# Minibinder mutations against a CBM21 domain-containing protein

The target was a CBM21 domain-containing protein from Bdelloidea.

Target sequence: MTPPDQSANSLIQECIRNKLEQLCVVKTQLNLLSISPCRFDLSNFFKRSSSSASFNASKKLTNQYYLVSKYFTYKTNMIPLIYEQQVMLECLYTKDSIAYGTVRVHNRAYEKRVFARISENDWKTFEDIYGLHSMNYPNDNTDAFTFGLHLKTYDDNTKVPKQINFAICLQINNQELWDNNLGWNYILDILER

Starting minibinder, the first reference: GKEELAKELKEIREESPSDEAFSSIPSVKRLLPNVSEEEAKEIVKLHRIQIKLFDEIDELLKQ

All structures and effects on binding described here were computationally predicted, not measured.

## K2Y, A21M and I43L

In the binder, Lys2 on helix 1 grazed target Asn9 and Gln13, Ala21 had no stable contact, and Ile43 on helix 4 lay against target Leu30 and Leu33. The mutant was predicted to stick about as well as the reference and was not kept. Tyr2 covered target Ile12, Gln13 and Ile16, Met21 found no partner, and Leu43 retained only target Leu33. Binder Glu39 gained a salt bridge to target Arg39. Gains and losses may have cancelled.

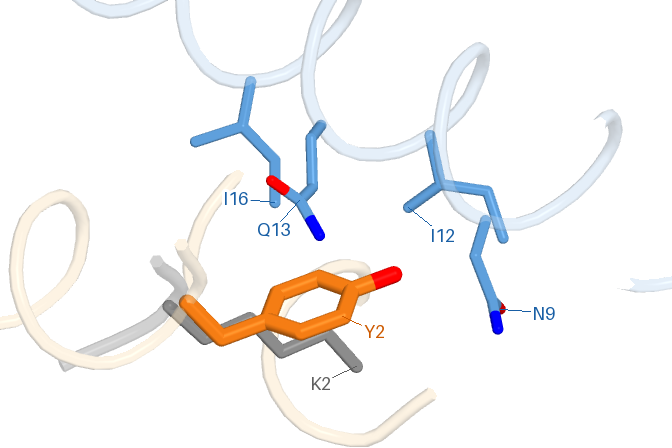
K2Y beside target Asn9, Ile12, Gln13 and Ile16, with the old side chain gray, the new one orange and target residues blue. The close-ups each come from a single predicted structure, whose polar contacts are dashed; the description keeps to bonds found in a majority of the models.

## H47N

Binder His47, on helix 4, only brushed target Leu30. Relative to the reference, H47N made the predicted interaction neither stronger nor weaker, and was dropped. Asn47 had no lasting contact, suggesting that the histidine had contributed little.

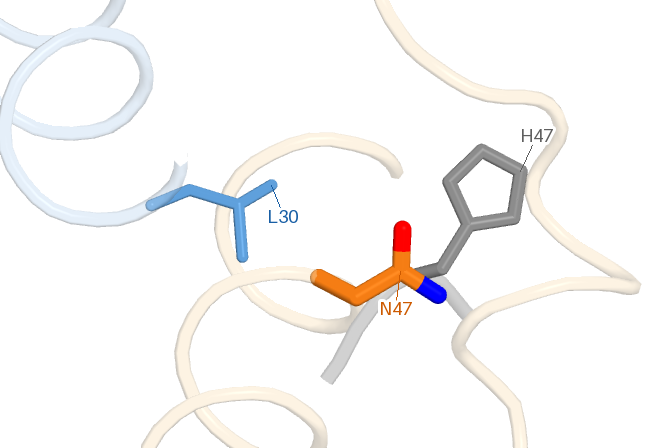
H47N beside target Leu30.

## A21D, L31F and I49M

Binder Ala21 on helix 2 and Leu31 on helix 3 made no stable contacts, while Ile49 on helix 4 skimmed target Val26. Introducing these mutations left predicted affinity about the same, so the reference stayed. The binder shifted and Met49 settled against target Val26, to no evident benefit. Asp21 and Phe31 remained unengaged.

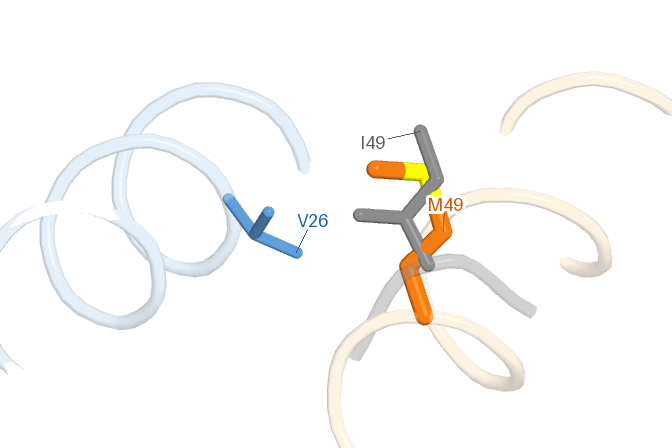
I49M beside target Val26.

## A21V, L31P and L53F

Binder Leu53, on helix 4, sat against target Lys19, Gln22 and Leu23, whereas Ala21 and Leu31 had no regular partners. With these mutations, predicted affinity fell sharply and the mutant was discarded. It could not be placed reliably on the target. Phenylalanine may have crowded the interface, or proline may have disrupted helix 3; this mutant could not distinguish them.

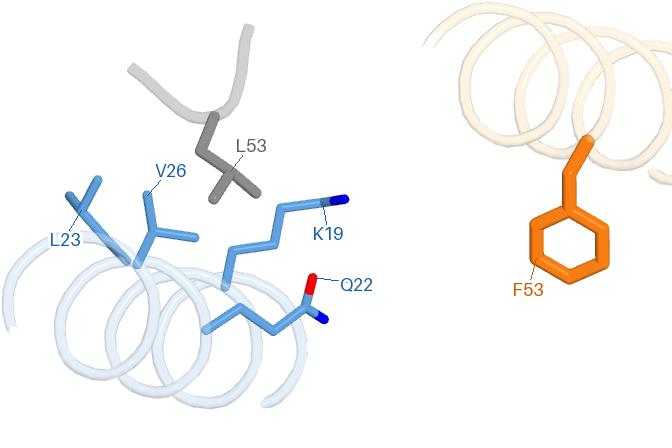
L53F laid onto the reference pose, with target Lys19, Gln22, Leu23 and Val26.

## A21R, Q50T and L53Y

On binder helix 4, Gln50 rested on target Leu23, and Leu53 on target Lys19, Gln22 and Leu23; Ala21 was unengaged. The combination was expected to weaken binding greatly and was rejected. No dependable complex emerged. An aromatic ring at position 53 was again a suspect, although the shorter, branched Thr50 might also have fitted poorly.

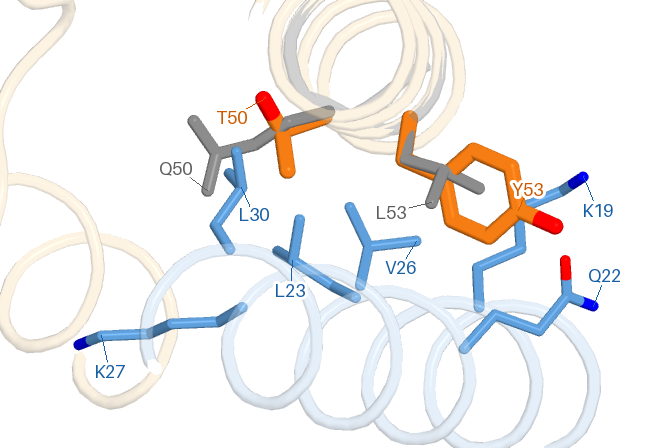
L53Y and Q50T laid onto the reference pose, with target Lys19, Gln22, Leu23, Val26, Lys27 and Leu30.

## Q50Y

This mutation replaced only binder Gln50, which leaned on target Leu23. It was predicted to be strongly affinity-reducing and was not kept. The binding arrangement became uncertain, perhaps because a rigid ring could not fit against the target helix as the slender, flexible glutamine had.

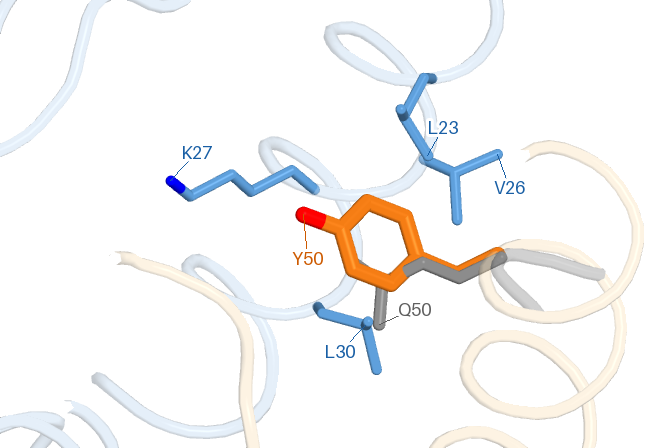
Q50Y laid onto the reference pose, with target Leu23, Val26, Lys27 and Leu30.

## E39D

Binder Glu39, on helix 4, made glancing contact with target Leu33 and Ser36. The binder bearing E39D was predicted to stick better and became the reference. Asp39 nestled against target Leu33, and the pose changed. Binder Glu8 gained contact with target Thr76 and a hydrogen bond to the backbone of target Asn77. However, binder Leu9 and Ile12 left target Leu20 and Leu23, respectively, and binder Glu15 approached the like-charged target Glu90. Shortening the acid by one carbon may have favored a different seating, though these mixed changes did not clearly explain the gain.

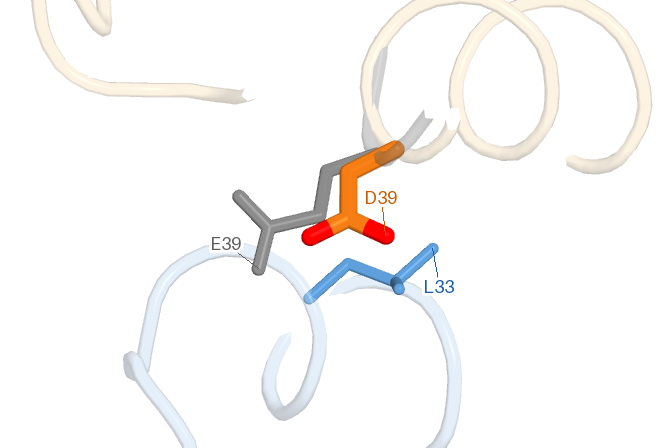
E39D beside target Leu33, with the old binder laid onto the new pose.

## F54V

Binder Phe54, on helix 4, contacted target Leu23. Relative to the reference, which now carried Asp39, F54V left the modelled interaction about as strong and was not adopted. Val54 still reached target Leu23, so a smaller hydrophobic side chain apparently sufficed.

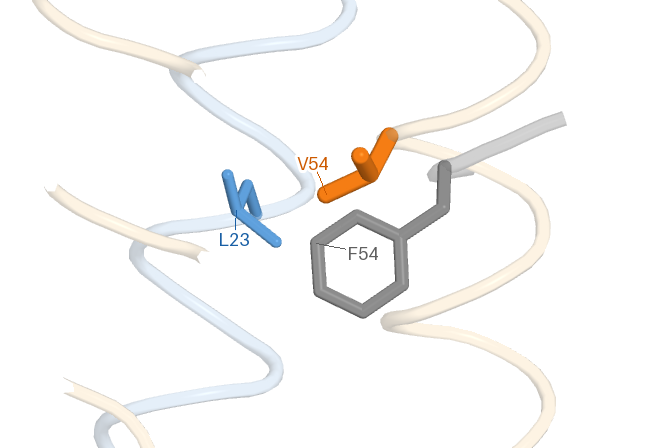
F54V beside target Leu23.

## L60I

Binder Leu60, late in helix 4, fitted against target Cys15, Ile16 and Lys19. Introducing L60I lowered predicted affinity drastically, and leucine was retained. The mutant had no well-defined placement. Isoleucine is as large and as hydrophobic as leucine but branches nearer the backbone, so shape probably mattered here.

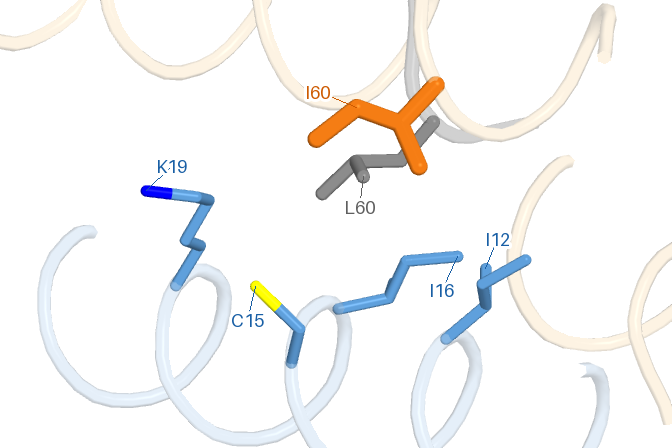
L60I laid onto the reference pose, with target Ile12, Cys15, Ile16 and Lys19.

## I43E, L53K and E56N

Along binder helix 4, Ile43 touched target Leu30 and Leu33, Leu53 touched target Lys19, Gln22 and Leu23, and Glu56 formed a salt bridge with that same lysine. When all three were replaced, computed affinity fell steeply and the mutant was set aside. Its position on the target was unresolved. Charging two hydrophobic positions and neutralizing the acid were all plausible causes.

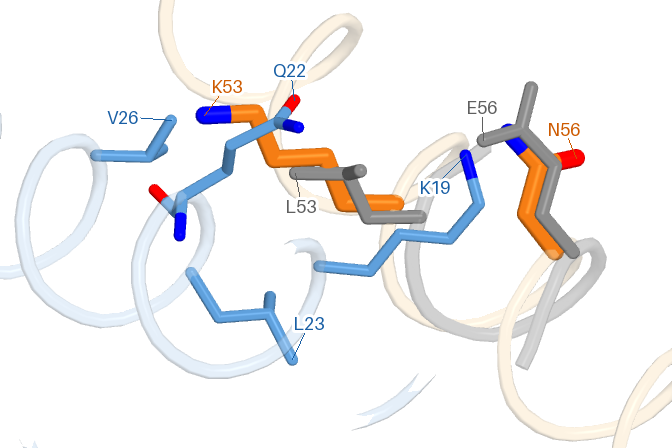
L53K and E56N laid onto the reference pose, with target Lys19, Gln22, Leu23 and Val26.

## E8G, L53R and Q63K

Binder Glu8, on helix 1, touched target Thr76 and hydrogen-bonded to target Tyr74 and the Asn77 backbone. Binder Leu53 lay against target Lys19, Gln22 and Leu23, and the terminal Gln63 grazed target Ile12. These mutations were expected to weaken binding severely and were dropped. No trustworthy pose was found. Arg53 may have been repelled by target Lys19, while Gly8 removed a hydrogen-bonding side chain and could have loosened its helix.

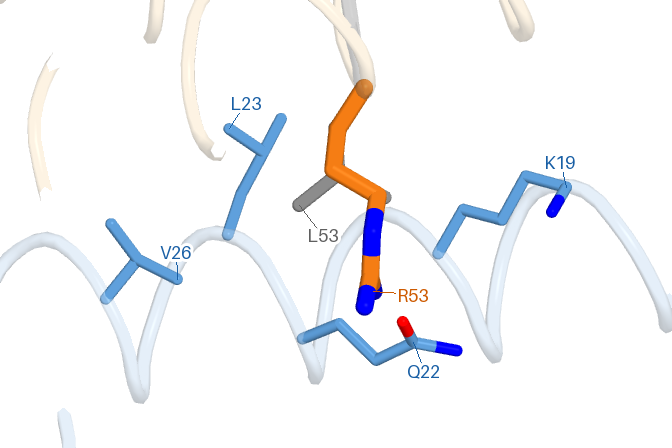
L53R laid onto the reference pose, with target Lys19, Gln22, Leu23 and Val26.

## L61K

Binder Leu61, near the end of helix 4, covered target Ile16. L61K was classed as strongly affinity-reducing in the prediction and was rejected. The complex could not be modelled with confidence. A charged lysine was probably a poor cover for the hydrophobic isoleucine.

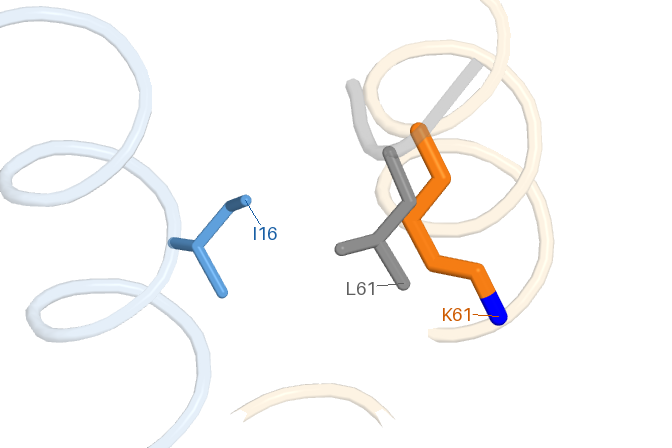
L61K laid onto the reference pose, with target Ile16.

## E56I

Binder Glu56 lay alongside target Lys19 and paired with its charge. The binder bearing E56I was predicted to stick far worse than the reference, which stood. No reliable pose remained. Isoleucine could not form the salt bridge, suggesting that hydrophobic contact alone was inadequate here.

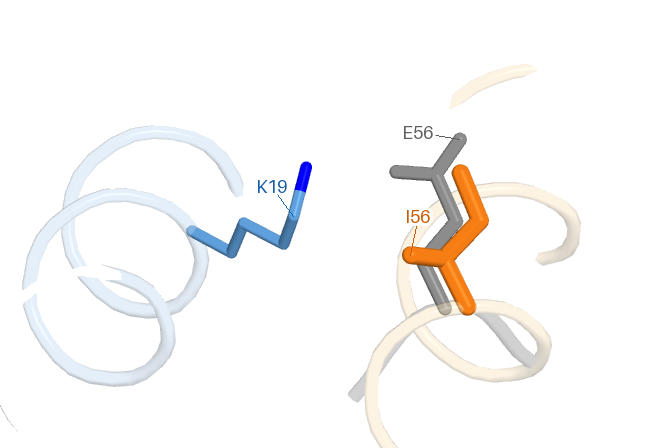
E56I laid onto the reference pose, with target Lys19.

## E56D, L60G and L61I

Binder Glu56 paired with target Lys19, Leu60 met target Cys15, Ile16 and Lys19, and Leu61 met target Ile16. Relative to the reference, these mutations made the predicted interaction much weaker, and none was kept. The binder's placement was uncertain. Gly60 removed a well-engaged side chain, Asp56 kept the charge with less reach, and Ile61 altered the branching; any of these could have contributed.

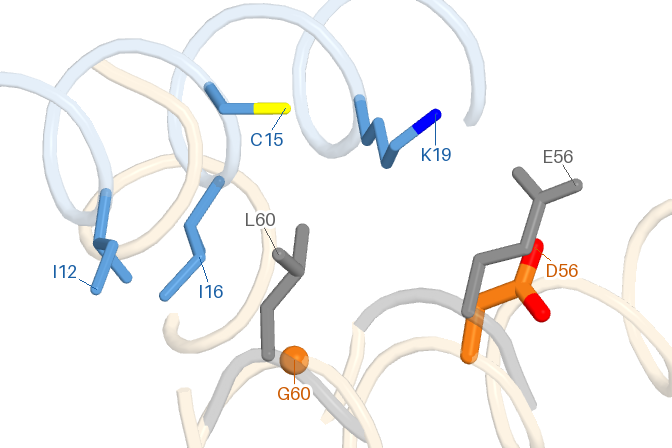
L60G and E56D laid onto the reference pose, with target Ile12, Cys15, Ile16 and Lys19.

## L53F

Here binder Leu53, seated among target Lys19, Gln22 and Leu23, was changed alone. Introducing L53F greatly lowered predicted affinity, so leucine stayed. Again no credible complex formed, showing that phenylalanine was enough to cause the loss in this background. Together with the tyrosine, lysine and arginine mutants, which all carried other changes, this suggested a snug site suited to a medium-sized aliphatic side chain.

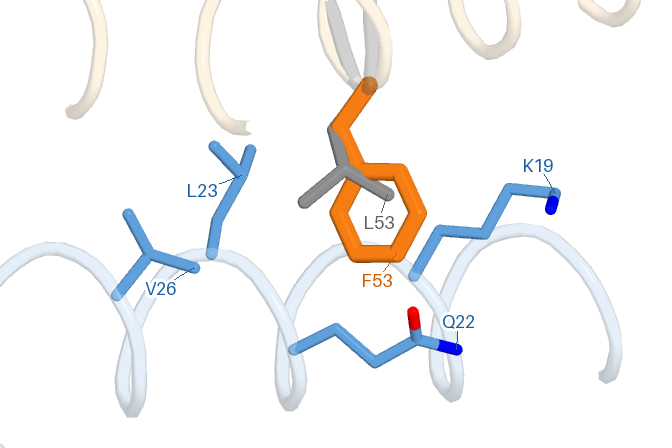
L53F alone laid onto the reference pose, with target Lys19, Gln22, Leu23 and Val26.

## E14D, V35I and L46Y

Binder Glu14, on helix 1, had a backbone hydrogen bond with target Asn139, and Val35, in a loop, had no stable contact. Binder Leu46, on helix 4, lay against target Val26, Gln29 and Leu30. With these mutations, predicted affinity rose greatly, and the mutant became the reference.

The binder moved again. Tyr46 kept the leucine's partners and added target Leu33, Ile35 reached target Tyr93, and Asp14 bonded backbone to backbone with target Thr76. Binder Arg13 also gained a backbone hydrogen bond with that threonine, while binder Leu9 and Ile12 regained target Leu20 and Leu23. Binder Glu8 gave up target Thr76 and Asn77, and binder Glu15 moved away from target Glu90. Broader hydrophobic coverage and relief of charge repulsion may both have helped, but this mutant could not apportion the credit.

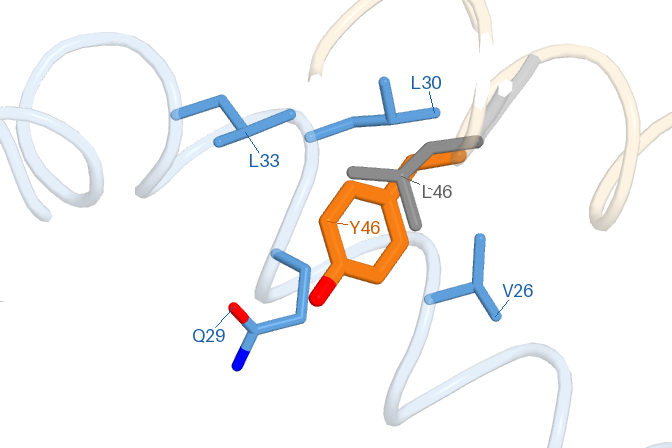
L46Y beside target Val26, Gln29, Leu30 and Leu33, with the old binder laid onto the new pose.

## S16L, I35V and Y46L

Binder Ser16, in a loop, hydrogen-bonded with target Thr76 through backbone atoms. Binder Ile35 touched target Tyr93, and Tyr46 spanned target Val26, Gln29, Leu30 and Leu33. The combination was expected to weaken binding greatly and was rejected. Leu16 only brushed target Thr76 and Leu46 no longer reached target Leu33, although Val35 still met target Tyr93. Binder Leu5 also lost target Gln13 and Ile16, and binder Glu8 lost target Leu20. The changes at positions 16 and 46 seemed the likelier causes.

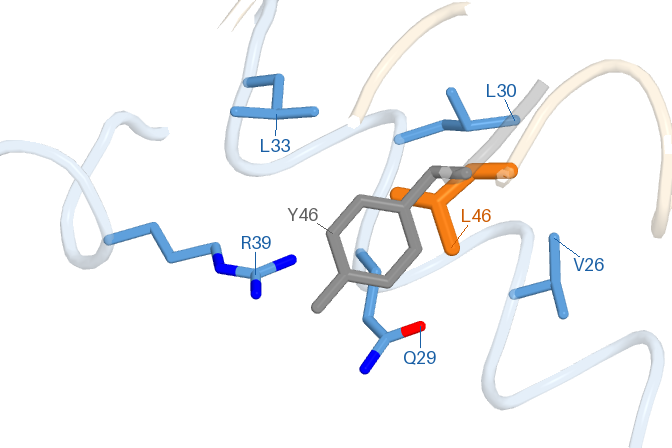
Y46L beside target Val26, Gln29, Leu30, Leu33 and Arg39.

## Y46L

This mutation reverted only binder Tyr46, which covered target Val26, Gln29, Leu30 and Leu33. It was predicted to be strongly affinity-reducing and was not kept. The binder moved so that Leu46 met target Gln13, Ile16 and Arg17, much earlier along the target helix. Binder Leu9 lost target Leu20, and binder Arg13 and Asp14 lost their hydrogen bonds to target Thr76. Tyrosine therefore mattered in this background, probably because its broad ring held the binder in register.

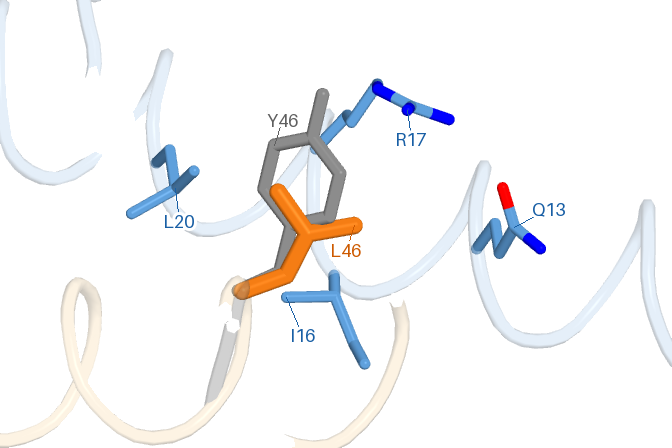
Y46L beside target Gln13, Ile16, Arg17 and Leu20, with the old binder laid onto the new pose.

## The final design

The best design carried E14D, V35I, E39D and L46Y. It was predicted to bind far better than the starting binder, with a confidently modelled interface.

Final sequence: GKEELAKELKEIRDESPSDEAFSSIPSVKRLLPNISEEDAKEIVKYHRIQIKLFDEIDELLKQ

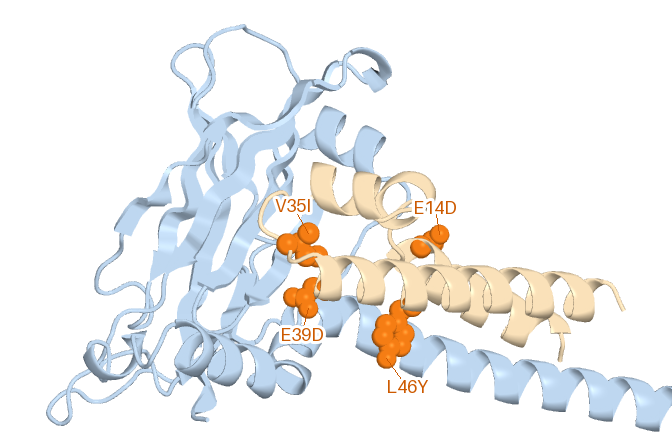
The final complex, with the target pale blue, the binder pale orange and side chains that differ from the start as orange spheres.

## What the predictions favored

The predictions favored a binder whose helix 4 ran along the target's helical surface from Ile12 to Leu33, with helix 1 adding Leu5, Leu9 and Ile12 against target Ile16, Leu20 and Leu23. On helix 4, the preferred residues were a broad tyrosine at 46, a slender glutamine at 50, leucines at 53, 60 and 61, and a glutamate at 56 to pair with target Lys19. Binder Ile57 added hydrophobic contact but was never varied.

The short acid at binder position 39 was also favored, and in the final pose it hydrogen-bonded to target Tyr93 and formed a salt bridge with target Lys95. Binder residues 31 to 35 lay on the target's strands, while Arg13, Asp14 and Ser16 made backbone hydrogen bonds with target Thr76. Asp14 and Ile35 were never tested alone.

The predictions argued against aromatic rings at binder positions 50 and 53, isoleucine at 56 or 60, lysine at 61, and a return to leucine at 46 in the final background. Positive charge at 53 looked unfavorable too, though it appeared only in combinations. Positions 47 and 54 tolerated smaller residues. Overall, the modelled interface favored matching each side chain's shape to its site, since an aromatic ring that suited position 46 was not tolerated one or two turns along the same helix.